# Mutating a minibinder against a Roseateles FAS1 domain-containing protein

Target sequence, possibly a single domain of the protein: MIAAVVTNNPSKAALQDNLLATVHRTGHFKHLMAAVKAAGLADVLDGSGPYTFFAPNDKAFDKLARNELVDLLKPESKARLTAILLLHVVAGHVKAAAAGGQPATLKSLQGEDLAIDMTPAGLRVNKARVVERDIEATNGVIHVIDTVLMPAAS

Starting minibinder, 64 residues: SHKHPDNPFSRDILIALIEYLQEFKEDLQEEIATGEAESEAENRRLIRIIDELKAEIKSMLADL

This is the structural model for those sequences.
Amino acid sequence: MIAAVVTNNPSKAALQDNLLATVHRTGHFKHLMAAVKAAGLADVLDGSGPYTFFAPNDKAFDKLARNELVDLLKPESKARLTAILLLHVVAGHVKAAAAGGQPATLKSLQGEDLAIDMTPAGLRVNKARVVERDIEATNGVIHVIDTVLMPAAS
Amino acid sequence: SHKHPDNPFSRDILIALIEYLQEFKEDLQEEIATGEAESEAENRRLIRIIDELKAEIKSMLADL
Repeated sequence: MIAAVVTNNPSKAALQDNLLATVHRTGHFKHLMAAVKAAGLADVLDGSGPYTFFAPNDKAFDKLARNELVDLLKPESKARLTAILLLHVVAGHVKAAAAGGQPATLKSLQGEDLAIDMTPAGLRVNKARVVERDIEATNGVIHVIDTVLMPAAS
Repeated sequence: SHKHPDNPFSRDILIALIEYLQEFKEDLQEEIATGEAESEAENRRLIRIIDELKAEIKSMLADL
């Protein structure tokens, strides 16, 4: 197989990266990448899926207190960090158009429901705004969010 | 090794965390040096916490 499939239409370019590689390649997810590694979730995000990943970018992480971010990276916090990150993952391939039109809920892999809502300001997941949507990966779809989602009991 | 019996991390993860934490520390130090820190005392406190965490992670790495 030739290493890459070249298309004449950028909107139909062949996907080569899974969710994790896509997040890594864009370069705006330094904190998320460290968190995924610390939580041991690389294998989940490399899995067959399909998954929908609500990926908080570095600006989303900047809204956390810095001591909170450091505390989450401690070895003893791995279980808590894992639960936080699994809140950002939903089984299935949920495009933004499927979420629009009415409030909906999606069950996260953490177990809590995420409230999906289209507002005049755009698509939201709980209190987070989706700032870039429908980024395709080989094993799912990514929606970039501006706030880290936190479990209700955090 | 018995020093870190509850270590949940692989060698590659420990290395990546050390590198990430070092960059975080350097950013905090630069904020102090340039006068851009919102609170220099808070940045110094965070640097101490980061140094302690890095030391723990380096000890885990040495046990592998």

The site on this FAS1 domain-containing protein is mostly helical. It includes target H31, A34, K37 and A38, and a second stretch running from target R66 through L69, V70, L73 and K74 to the loop residue P75. The binder meets it with two helices and a loop.

All structures here are computed, so every effect on binding is a prediction rather than a measurement. Each round mutates the parent sequence, the best binder so far.

## Round 1: Y20L

Binder Y20, in helix 1, hydrogen-bonds to target H31 and lies against H31, A34 and L73. Can leucine take its place?

Result: Predicted binding is greatly reduced, and no reliable pose emerges. Losing both the ring and its hydroxyl probably removes an anchor.

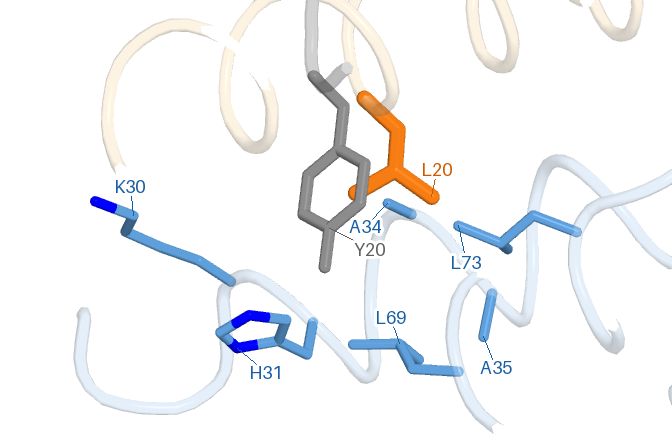
Y20L, with the old side chain gray, the new one orange, and target residues including H31, A34 and L73 blue. Dashes in these pictures mark polar contacts in a single prediction; the text follows the consensus of the predictions, so the two can differ.

## Round 2: L53A

In helix 2, binder L53 rests against target K74. What does alanine do here?

Result: The variant ranks far lower and cannot be placed with confidence. A methyl group is probably too short to reach the lysine's nonpolar stem.

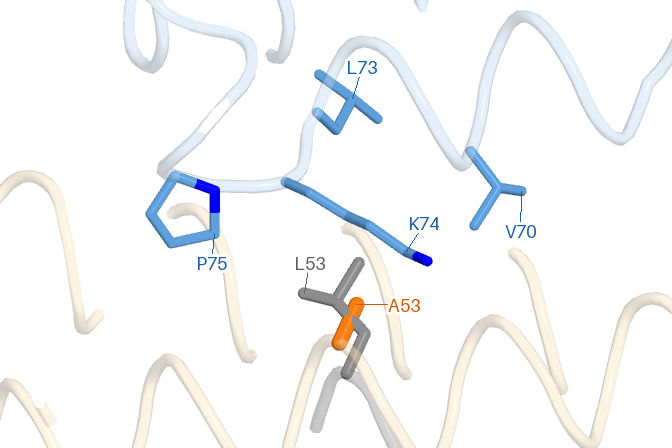
L53A beside target V70, L73, K74 and P75.

## Round 3: L46W

Binder L46, in helix 2, touches target R66 and N67. How does tryptophan fare?

Result: The mutation is predicted to be very damaging, leaving the pose uncertain. The bulky indole may not fit.

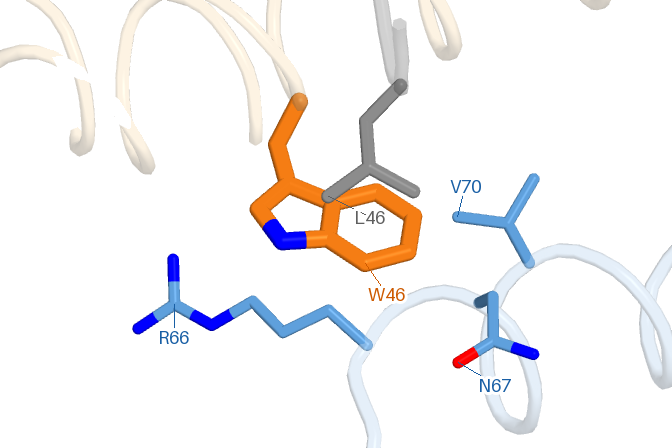
L46W with target R66, N67 and V70.

## Round 4: I57H

Binder I57, in helix 2, makes no consistent target contact. Does histidine change anything?

Result: Predicted binding is improved, and I57H enters the parent sequence. The histidine meets target P75, plausibly laying its flat ring against the proline. Binder A16, L17 and L53 also gain contacts with target K37, A34 and L73, respectively.

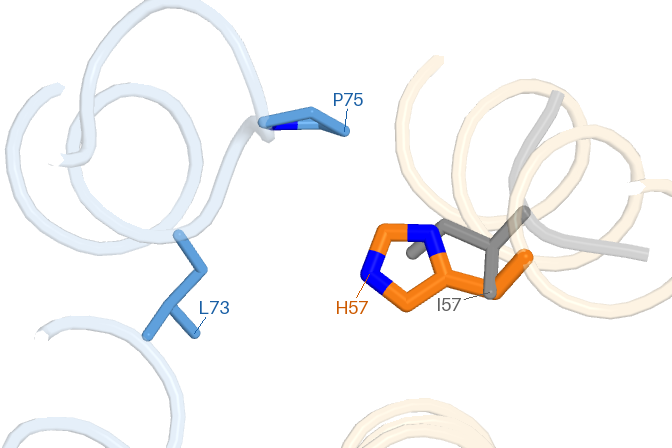
I57H near target L73 and P75.

## Round 5: Y20S, I49D and H57Q

Binder Y20 engages target H31, A34 and L73. On helix 2, binder I49 grazes target V70 and K74, and binder H57 touches target P75. What happens with serine, aspartate and glutamine in their places?

Result: The combination ranks far lower, with no dependable pose. Losing the tyrosine might suffice, given round 1, but the three effects cannot be separated.

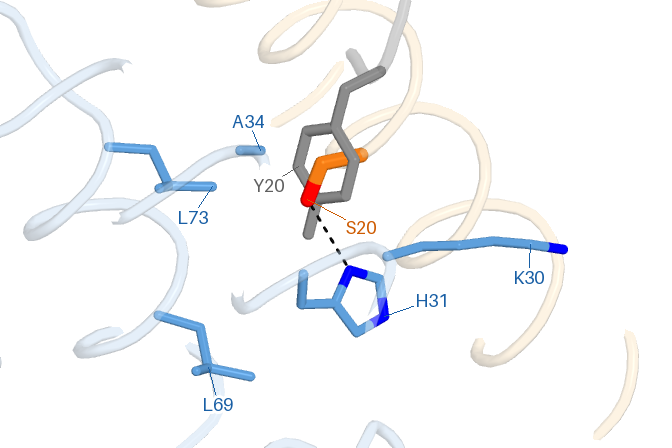
Y20S among target K30, H31, A34, L69 and L73.

## Round 6: I50M

Binder I50, in helix 2, sits against target V70. How does methionine compare?

Result: Predicted binding is reduced. Methionine still touches target V70, so the contacts do not explain the drop.

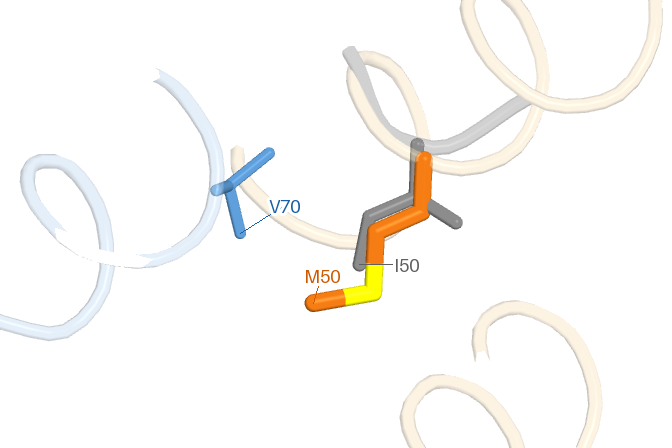
I50M next to target V70.

## Round 7: P8Y

Binder loop residue P8 contacts target P75 and K78, and its backbone hydrogen-bonds to that lysine. What follows from a tyrosine here?

Result: The design ranks far lower. The pose shifts, bringing the tyrosine to target A42, D43 and D46, while binder I13 and A16 leave target K37. Proline's rigidity may be what keeps the loop seated.

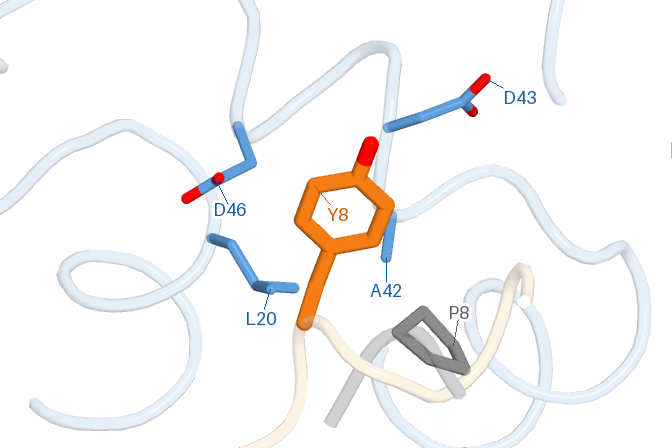
P8Y near target A42, D43 and D46, with the old binder superimposed on the new pose.

## Round 8: F24V

From helix 1, binder F24 reaches target R66, L69 and V70. What is the effect of valine?

Result: It is predicted to be damaging. Valine keeps no consistent target contact, probably because it is too short, and binder A16 loses target K37.

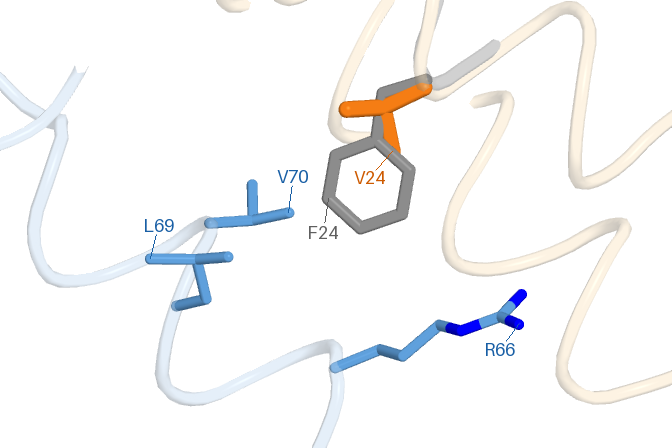
F24V facing target R66, L69 and V70.

## Round 9: Y20P

Binder Y20 lies among target H31, A34 and L73. How does proline behave there?

Result: Predicted binding is sharply reduced, and the binder's placement is unresolved. Proline removes the ring and hydroxyl, and may also distort helix 1.

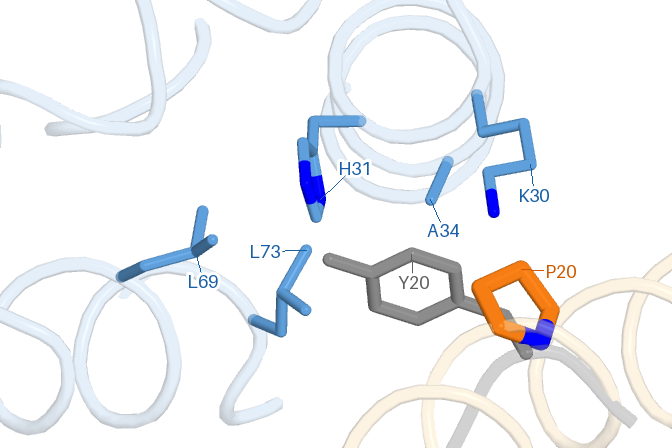
Y20P overlaid on the parent's pose, near target H31, A34 and L73.

## Round 10: L53F

Binder L53 now touches target L73 as well as K74. Does phenylalanine suit this spot?

Result: The variant ranks far lower and lacks a credible pose. Since alanine also fares badly, the position seems to need leucine's size and shape.

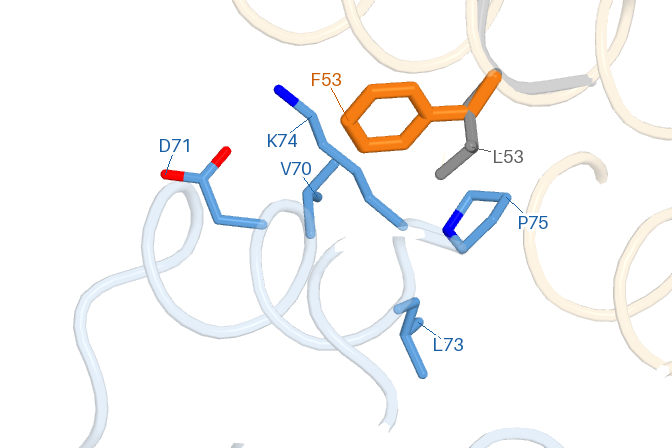
L53F overlaid on the parent's pose, near target V70, L73 and K74.

## Round 11: F24I

Binder F24 contacts target R66, L69 and V70. What does isoleucine bring?

Result: Predicted binding is greatly improved, and F24I is carried forward. Isoleucine keeps target R66 and L69. Binder F9, I13 and L17 gain target K78, G40 and L73, respectively, while giving up target A38, K37 and A34. Isoleucine may be compact enough to let the helix resettle while reaching farther than valine.

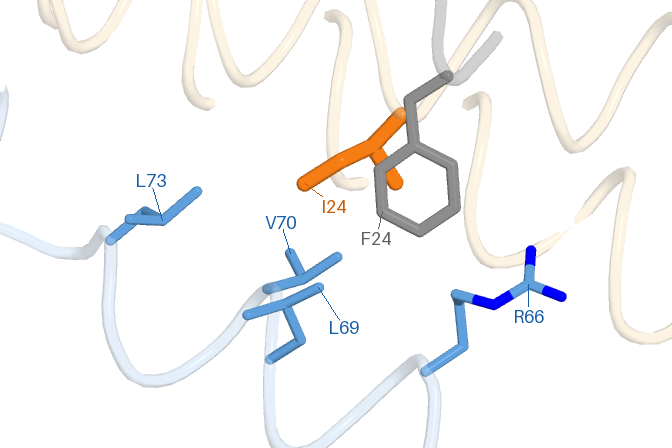
F24I with target R66, L69, V70 and L73.

## Round 12: E23M, I49K and E56L

Binder E23, in helix 1, brushes target A34. In helix 2, binder I49 skims target V70, and binder E56 touches target P75. How do methionine, lysine and leucine fare together?

Result: The trio ranks higher and joins the parent sequence. Binder M23 meets target K30 and H31, while binder L56 offers target P75 a nonpolar partner. Binder K49 touches target V70, hydrogen-bonds to target N67 and forms a salt bridge with target D71, though the like charge of target K74 is close. Any of these could contribute, as none is tested alone.

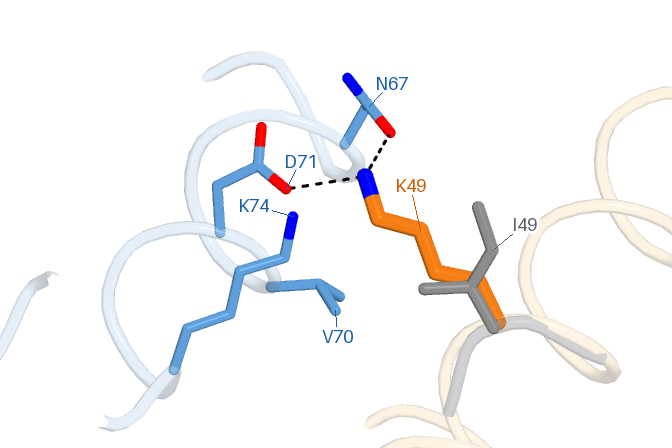
I49K among target N67, V70, D71 and K74.

## Round 13: L46H

Binder L46 now contacts target N67. What if it becomes histidine?

Result: Predicted binding is essentially unchanged, and the parent keeps leucine. Histidine touches target R66 and N67, but binder K49 loses its hydrogen bond to the latter, perhaps cancelling any gain.

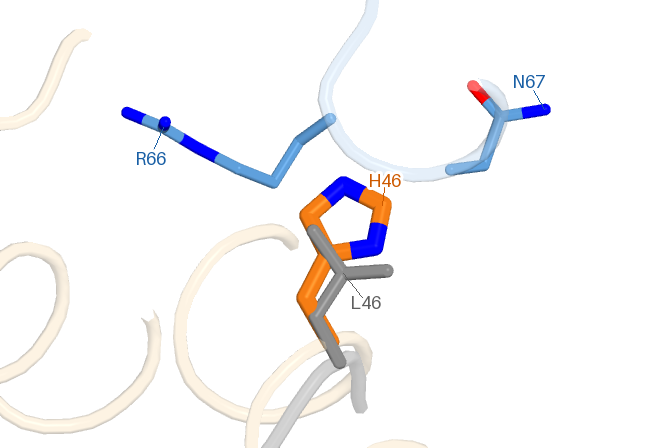
L46H beside target R66 and N67.

## Round 14: L28F

Binder L28, in helix 1, leans on target R66. Does phenylalanine make a difference?

Result: The mutation is predicted to be tolerated, ranking about level, and is not kept. The ring still meets target R66, which gains a hydrogen bond with binder N43. Either nonpolar side chain appears adequate.

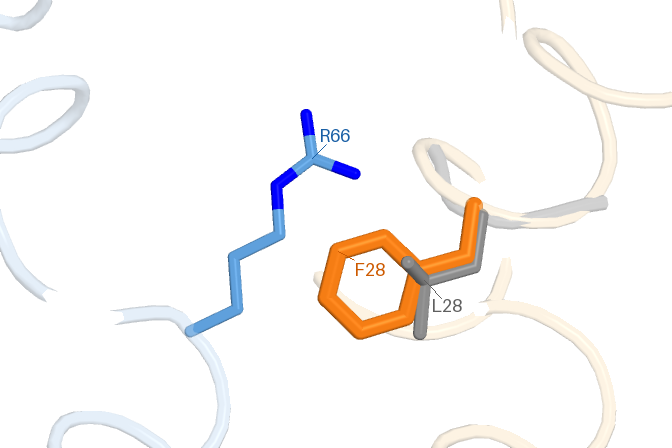
L28F next to target R66.

## Round 15: L21R

Binder L21, in helix 1, touches target L73. How is arginine received?

Result: It is predicted to be highly damaging. Arginine makes no lasting target contact, and binder Y20 and L53 lose target L69 and L73, respectively. A charge probably disrupts this hydrophobic cluster.

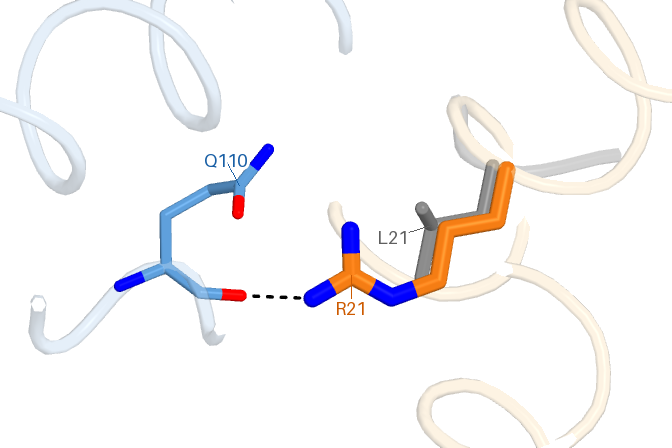
L21R and target Q110, with the old binder superimposed on the new pose.

## Round 16: D27E

Binder D27, in helix 1, only just reaches target H31. What comes of glutamate?

Result: The variant ranks about the same, so aspartate stays. Glutamate hydrogen-bonds to target H31, but such a bond may gain little over bonding to water.

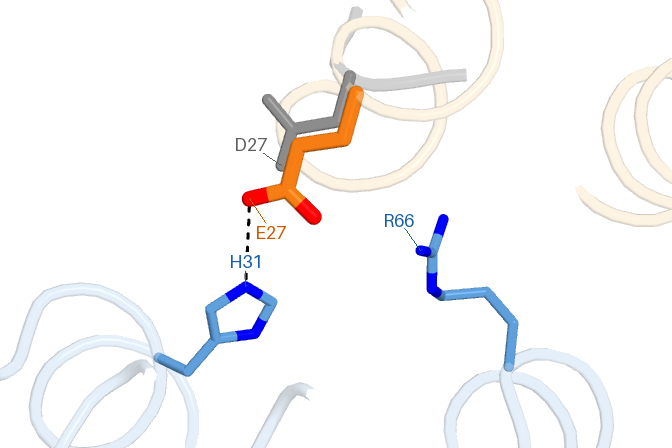
D27E with target H31 and R66.

## The resulting design

The best design carries E23M, F24I, I49K, E56L and I57H, and its predicted binding is greatly improved over the start.

Final sequence: SHKHPDNPFSRDILIALIEYLQMIKEDLQEEIATGEAESEAENRRLIRKIDELKALHKSMLADL

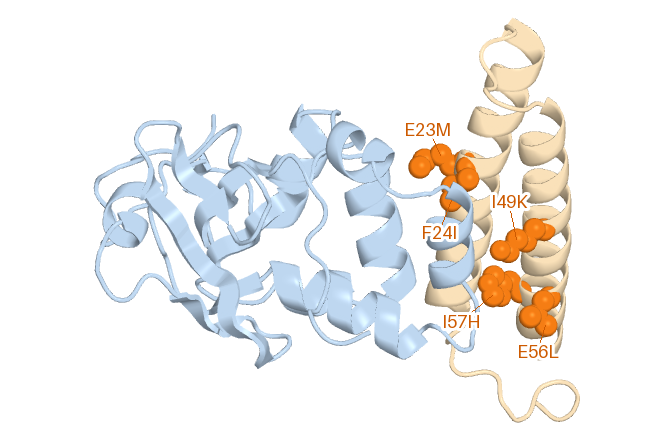
The final complex, with the target pale blue, the binder pale orange and the mutated side chains as orange spheres.

## What does this target want from a binder?

The predictions favor a closely fitted hydrophobic center over target L69, V70 and L73. Binder position 20 prefers tyrosine, which also hydrogen-bonds to target H31. Around it, the favored binder residues are leucine at 21 and 53 and isoleucine at 24 and 50.

Near target P75, the models favor binder proline at 8 and histidine at 57, which in the final design also hydrogen-bonds to the backbone of target L73. Binder M23, K49 and L56 are predicted to be advantageous as a set. There is some latitude in the binder for glutamate at 27, phenylalanine at 28 and histidine at 46.

The predictions argue against replacing binder Y20 or P8, putting arginine at 21, shrinking 24 to valine or 53 to alanine, using methionine at 50, and introducing tryptophan at 46 or phenylalanine at 53.